# Minibinder substitutions against the PLEKHF2 PH domain

The target was the PH domain of human pleckstrin homology domain-containing family F member 2 (PLEKHF2).

Target sequence: VLIGEGVLTKLCRKKPKARQFFLFNDILVYGNIVIQKKKYNKQHIIPLENVTIDSIKDEGDLRNGWLIKTPTKSFAVYAATATEKSEWMNHINKCVT

Starting binder: SIYEEFNRYDIYLLYAYLKGNVSNYEKILKQFREVVNKLGGSKWAKEDYDKFKEKFKKLKKRQ

Predicted starting complex, target first:
Amino acid sequence: VLIGEGVLTKLCRKKPKARQFFLFNDILVYGNIVIQKKKYNKQHIIPLENVTIDSIKDEGDLRNGWLIKTPTKSFAVYAATATEKSEWMNHINKCVT
Amino acid sequence: SIYEEFNRYDIYLLYAYLKGNVSNYEKILKQFREVVNKLGGSKWAKEDYDKFKEKFKKLKKRQ
Repeated sequence: VLIGEGVLTKLCRKKPKARQFFLFNDILVYGNIVIQKKKYNKQHIIPLENVTIDSIKDEGDLRNGWLIKTPTKSFAVYAATATEKSEWMNHINKCVT
Repeated sequence: SIYEEFNRYDIYLLYAYLKGNVSNYEKILKQFREVVNKLGGSKWAKEDYDKFKEKFKKLKKRQ
């Protein structure tokens, strides 16, 4: 069963972009936000094996963030609230340990 | 929203495909068909359903 889902801001080469995230027990999936009729929408799949996460200090407008570190690449994500950040990190930590 | 619901089906079908779970994929595909039928003739919804139906054929061949 899906563990959780929601919209997070993903920092893409210093550009913040909203993405829709889905957490399963063994993978994390994200893609474009679907707000109209369905079109081609590439989903990015991140196996949770060997993933680690670290909190990021709030800096200006970039708040409630954490780093997702994978063997191939790492990226920052930001939640709308501190509570969402805590819930996301708690759920991800449970899946990676 | 209805678009979020459709995206959820795409994600569940993707996950079942990645796990090689034929039974779960078929179950989700039937649920998705019911939602598409309720929308009555939406071309993009039918095309999306047909795409996953074709992927189901590929999944069964891997068994």

All structures and binding effects were computed rather than measured, and may be mistaken.

## 1. Y3L

Y3L was predicted to be very harmful. In the starting baseline, Tyr3 on the binder's first helix lay against the target loop from Val34 to Lys37. The mutant could not be placed reliably, perhaps because leucine covered less of that loop.

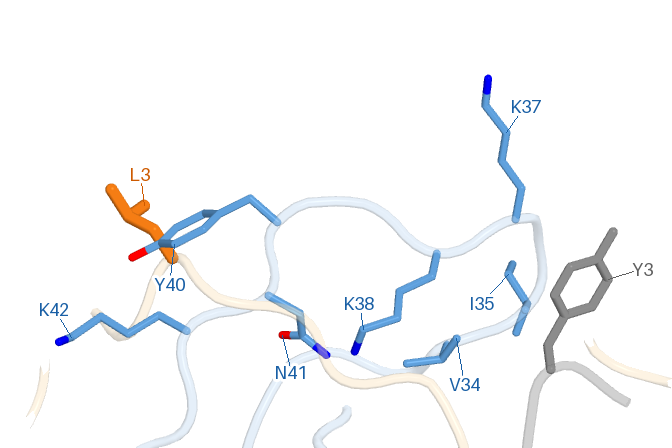
Y3L overlaid on the baseline pose, with the old side chain gray, the new one orange and target residues, including Val34, Ile35 and Lys37, blue. The close-ups each come from a single predicted structure, whose polar contacts are dashed; only those that persist from model to model count as bonds in the text.

## 2. D10I, I11F, Y12H, L18Y

This mutant was a poorer predicted binder. Binder Asp10 had formed a salt bridge with target Lys38, while Ile11, Tyr12 and Leu18 had met the target's hydrophobic Phe22, Phe24, Leu2 and Ile45. No dependable pose emerged, leaving lost charge pairing and crowding by Phe11 as possible explanations.

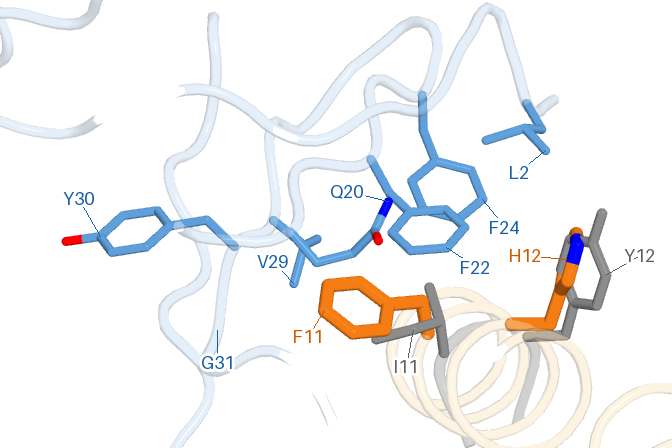
I11F and Y12H near target Leu2, Phe22 and Phe24.

## 3. Y3H, R8W, K19I, W44T

The predicted effect was strongly negative. The substitutions removed the charges that paired binder Arg8 and Lys19 with target Glu5 and Asp26. They also shrank Tyr3 and third-helix Trp44, both beside target Lys37. The mutant's position was uncertain, and no single loss could be blamed.

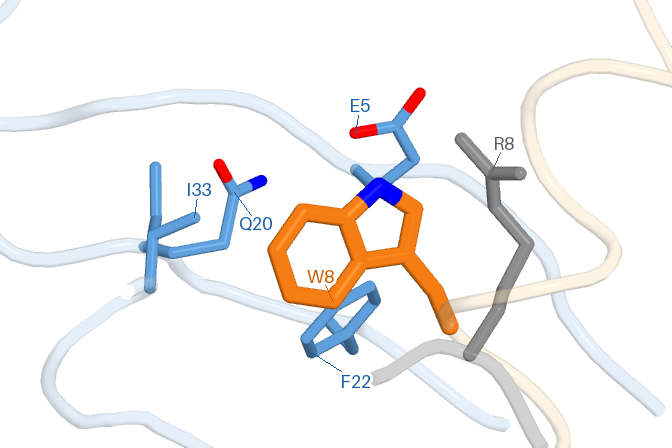
R8W beside target Glu5, Gln20 and Phe22.

## 4. Y12L, L14F, Y15S, K19R

This mutant was predicted to bind much worse. Binder Tyr15 had rested against target Phe24 and Ile27 while hydrogen bonding to Asn25 and Asp26. Serine was probably too short to do both jobs, although the other substitutions and the lack of a reliable pose left this unproven.

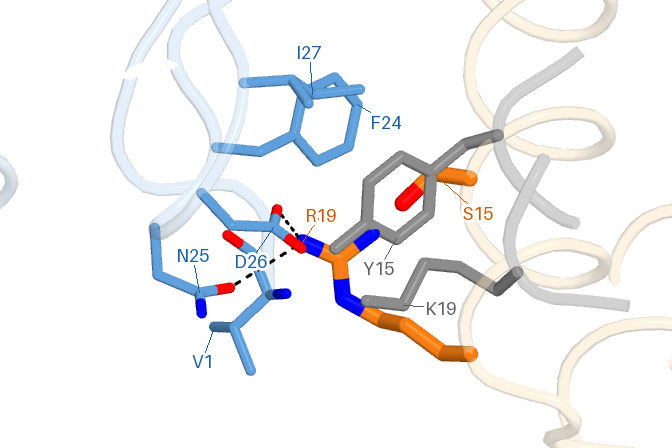
Y15S and K19R near target Phe24, Asn25 and Asp26.

## 5. Y3Q, E4D, Y12H, L18I

Together these were predicted to be harmful. Binder Tyr3, Tyr12 and Leu18 had covered the target's Val34 loop, Leu2 and Ile45 respectively, whereas Glu4 had only grazed the surface. Replacing both tyrosines with smaller polar residues may have cost hydrophobic contact, but the modelled complex was too uncertain to tell.

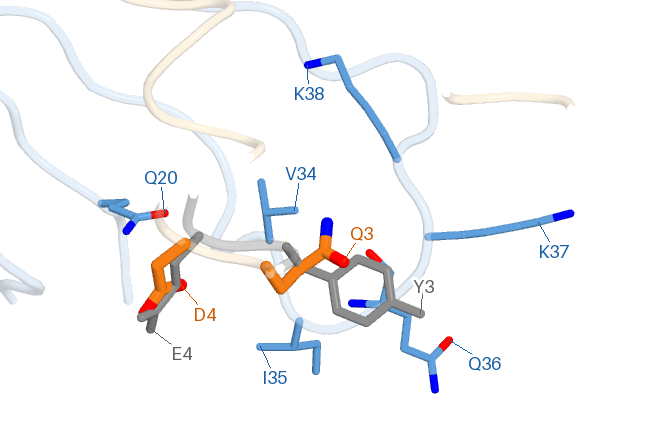
Y3Q and E4D overlaid on the baseline pose near target Gln20, Val34 and Ile35.

## 6. Y3E, I11V, Y12F, D48G

This combination was predicted to be harmless but no improvement, so the baseline stayed. Binder Glu3 retained only target Val34 from the loop contacts, Val11 kept Phe22 and Phe24 and added Val29, and Phe12 still met Leu2. Gly48 gave up a marginal contact.

Elsewhere, binder Glu4, Phe6 and Arg8 gained packing while Asn7 and Leu18 lost some. These shifts may have cancelled out, and Tyr3 was evidently replaceable in this setting.

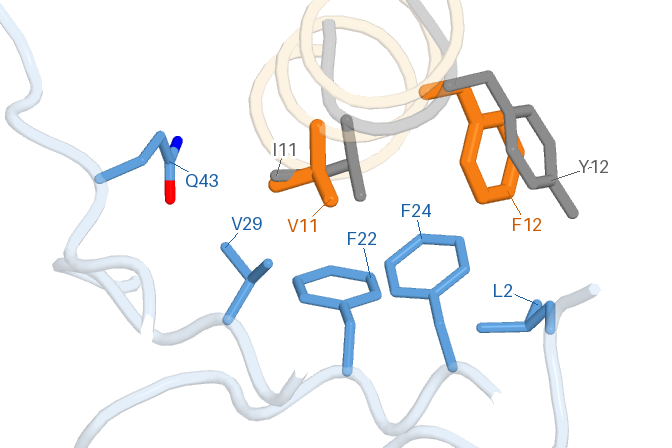
I11V and Y12F against target Leu2, Phe22, Phe24 and Val29.

## 7. E4L, N7Q, D10E, I11T

This mutant was predicted to bind better and became the baseline. Binder Asn7 had hydrogen bonded to target Gln20; the longer Gln7 reached the backbone of Asn32 and Val34 and lay against Gln20 and Phe22. Binder Thr11 kept isoleucine's contacts with target Phe22 and Phe24, added Val29 and hydrogen bonded to Gln43. Its methyl and hydroxyl groups plausibly suited a hydrophobic patch with a polar rim.

Binder Leu4 settled against target Gln20, while Glu10 lost the salt bridge to Lys38. No substitution could be credited alone.

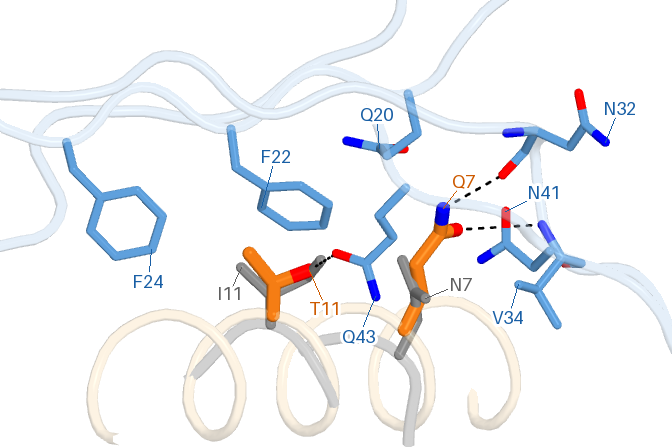
N7Q and I11T among target Phe22, Asn32, Val34 and Gln43.

## 8. K19R

The predicted effect of K19R was negative. Both lysine and arginine at this first-helix position formed a salt bridge with target Asp26, so the contacts did not explain the difference.

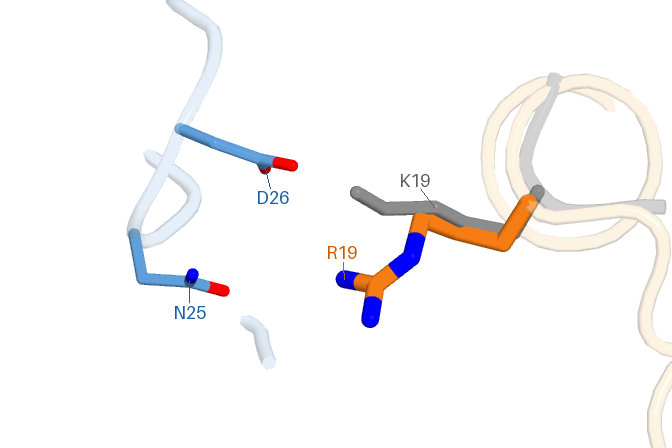
K19R beside target Asn25 and Asp26.

## 9. Y3F, L4G, E10Q, L18N

These substitutions gave a much poorer predicted binder, with no trustworthy pose. Binder Tyr3 had contacted the target's Val34 loop, Leu4 its Gln20 and Leu18 its Ile45; Glu10 had made little contact. Glycine may have loosened the helix, and polar asparagine probably suited Ile45 poorly.

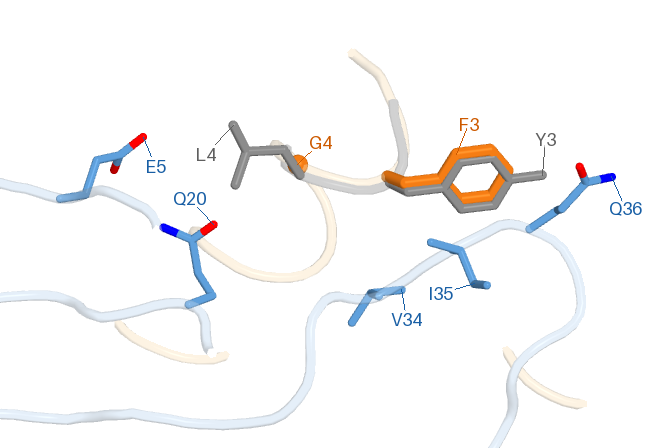
Y3F and L4G overlaid on the baseline pose near target Gln20, Val34 and Ile35.

## 10. Q7P, R8K, T11V, K19R

This set was predicted to be very harmful, and its placement was unresolved. Proline could not reproduce binder Gln7's hydrogen bonds to the target backbone and probably disturbed the helix. Val11 lacked the hydroxyl that had bonded to target Gln43. Both basic positions kept their charge, although K19R had already been unfavorable alone.

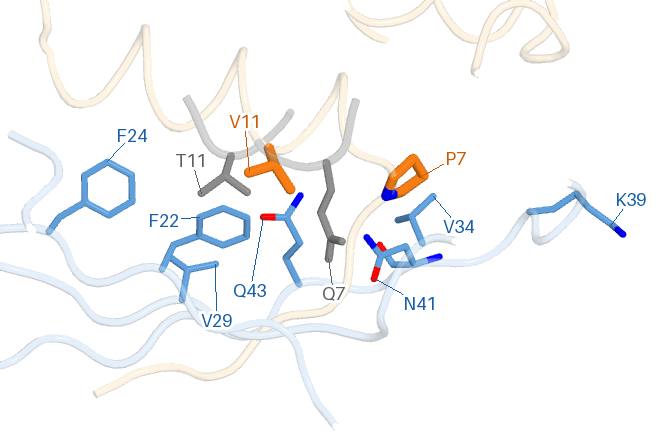
T11V and Q7P overlaid on the baseline pose near target Phe22, Val34 and Gln43.

## 11. T11L

With T11L alone, the design was predicted to bind far worse. Binder Thr11 had fitted against Phe22, Phe24 and Val29 on the target's strands while bonding to Gln43. No reliable complex was obtained with leucine. Since isoleucine and valine had been accommodated earlier without a hydroxyl, shape probably mattered: they and threonine branch at the beta carbon, whereas leucine carries its bulk farther out.

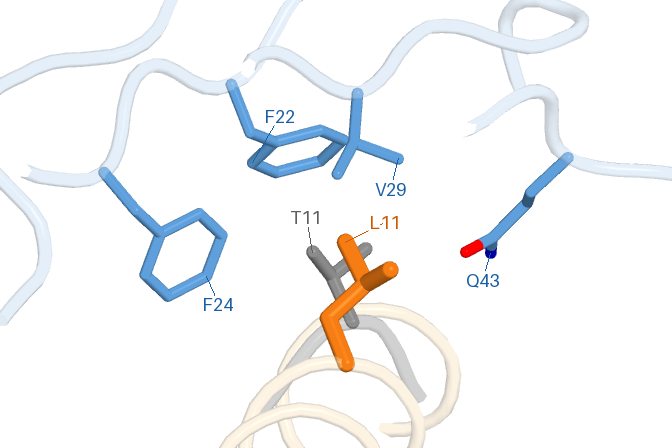
T11L facing target Phe22, Phe24, Val29 and Gln43.

## 12. L4Y, Q7N, T11I, N24L

A large negative effect was predicted. Restoring binder Asn7 and Ile11 removed the hydrogen bonds to the target's loop backbone and Gln43, along with the Val29 contact. Binder Tyr4 gained hydrogen bonds to target Glu5 and Gln20, apparently without compensating, and second-helix position 24 stayed off the interface. This suggested that Gln7, Thr11 or both mattered.

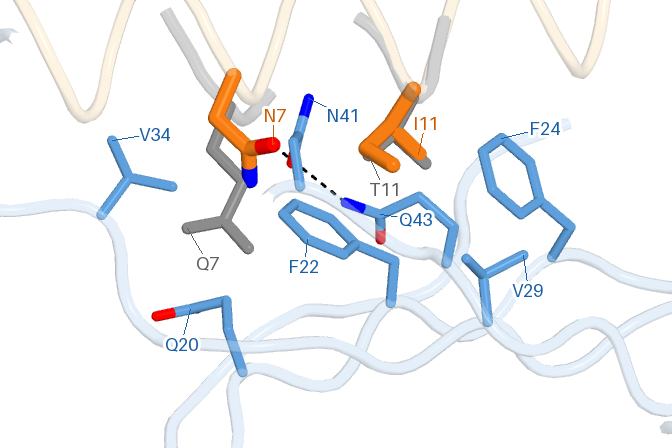
Q7N and T11I near target Phe22, Val29, Val34 and Gln43.

## 13. Y12L

Y12L was predicted to be very helpful and joined the baseline. Like tyrosine, binder Leu12 touched target Leu2 and Phe24, while binder Leu4 lost its packing against Gln20. The contacts did not explain the gain, though a compact, nonpolar side chain may have fitted this hydrophobic patch better. In mutant 4, any such benefit had been hidden by a different sequence context.

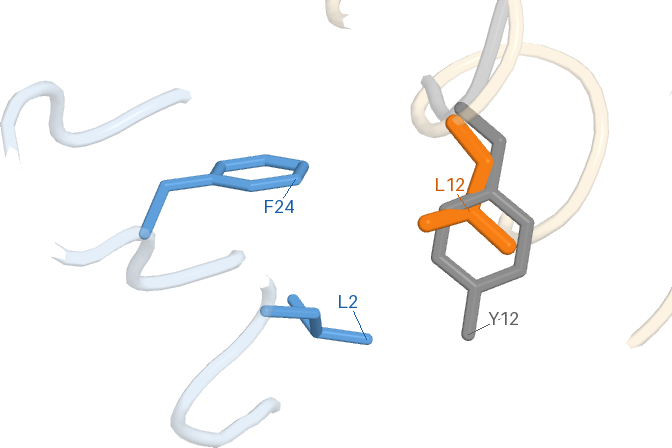
Y12L against target Leu2 and Phe24.

## 14. Y3I, T11Y, L14Q, W44D

This was a far poorer predicted binder, without a settled pose. Tyrosine was probably too large for binder Thr11's site on the target strands. The other substitutions replaced binder Leu14, which had met target Gln43 and Ile45, and two aromatics beside target Gln36, so several losses may have combined.

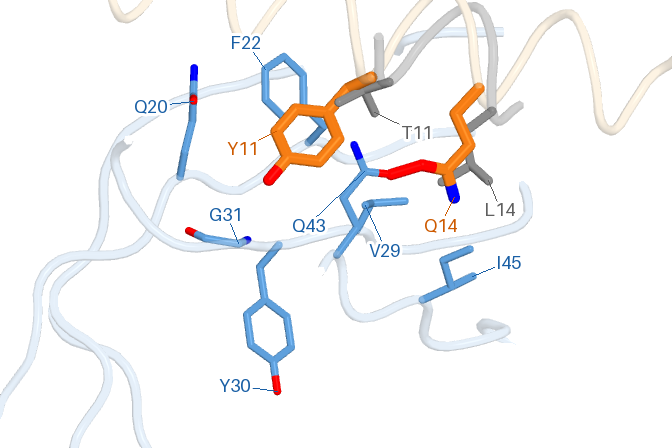
T11Y and L14Q near target Phe22, Val29, Gln43 and Ile45.

## 15. Q7L, R8K, L12F, L18I

The mutant was predicted to bind much worse. Binder Leu7 still touched target Gln20 and Phe22 but could not hydrogen bond to the loop backbone. Binder Lys8 kept the salt bridge to Glu5, Phe12 kept Leu2 and Phe24, and Ile18 met Ile45. Losing the Gln7 amide and returning a ring to position 12 were both plausible causes.

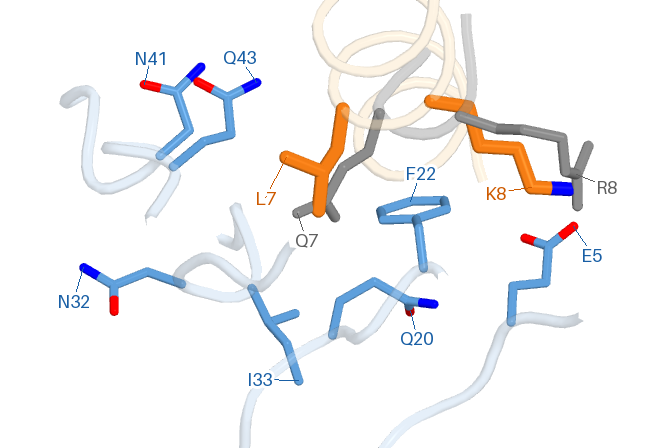
Q7L and R8K near target Glu5, Gln20, Phe22 and Asn32.

## 16. E10A, V35I, G41N, K61R

The predicted effect was positive, and all four substitutions were kept. Binder Glu10 had lacked a steady partner, whereas Ala10 sat against target Tyr40. That tyrosine also met binder Gln7 and replaced Gln43 as Thr11's hydrogen bond partner. Binder Glu47 gained a salt bridge to target Lys39, while Tyr3 lost contact with Val34.

Alanine may have made room for Tyr40, although the other three substitutions, none steadily touching the target, could have contributed indirectly.

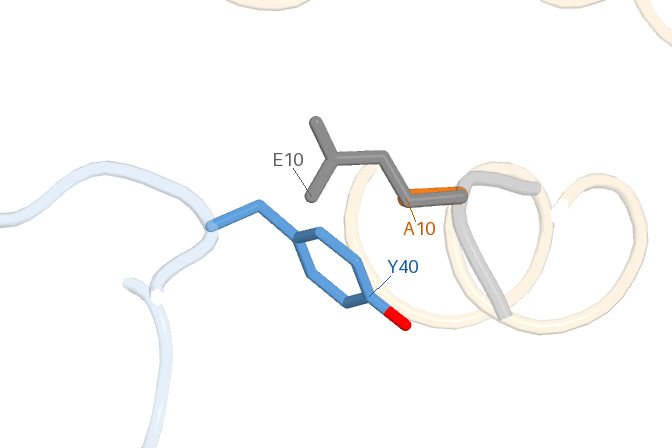
E10A beside target Tyr40.

## The resulting design and what the predictions favor

Mutant 16 was the best overall, a far better predicted binder than the start, with a confidently modelled interface. It carried E4L, N7Q, D10A, I11T, Y12L, V35I, G41N and K61R.

Final binder: SIYLEFQRYATLLLYAYLKGNVSNYEKILKQFREIVNKLGNSKWAKEDYDKFKEKFKKLKRRQ

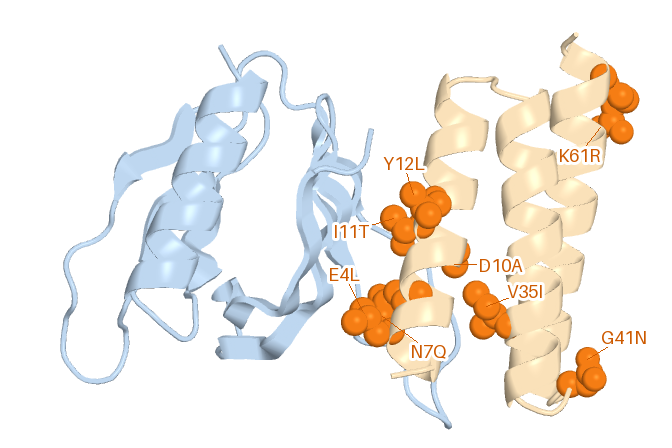
The final complex, with the target pale blue, the binder pale orange and side chains differing from the start as orange spheres.

The predictions favor a first helix laid across target Phe22, Phe24 and Val29, with a small beta-branched residue, preferably threonine, at binder position 11 and leucine at 12. They also favor Gln7 for reaching the target's loop backbone and, less certainly, Ala10 beside target Tyr40.

Around this center, the favored design keeps binder Tyr3 against target Ile35 and Gln36, Leu14 and Leu18 over Ile45, and Tyr15 bonding to Asn25 and Asp26. Binder Arg8 and Lys19 pair with target Glu5 and Asp26, while third-helix Trp44, Glu47, Asp48 and Phe52 meet the target loop around Lys39 and Tyr40. Most of these were never tested singly.

The clearest things to avoid are leucine at binder positions 3 or 11 and arginine at 19. The combined mutants also argue against aromatics at 11 and against replacing Gln7 or Tyr15.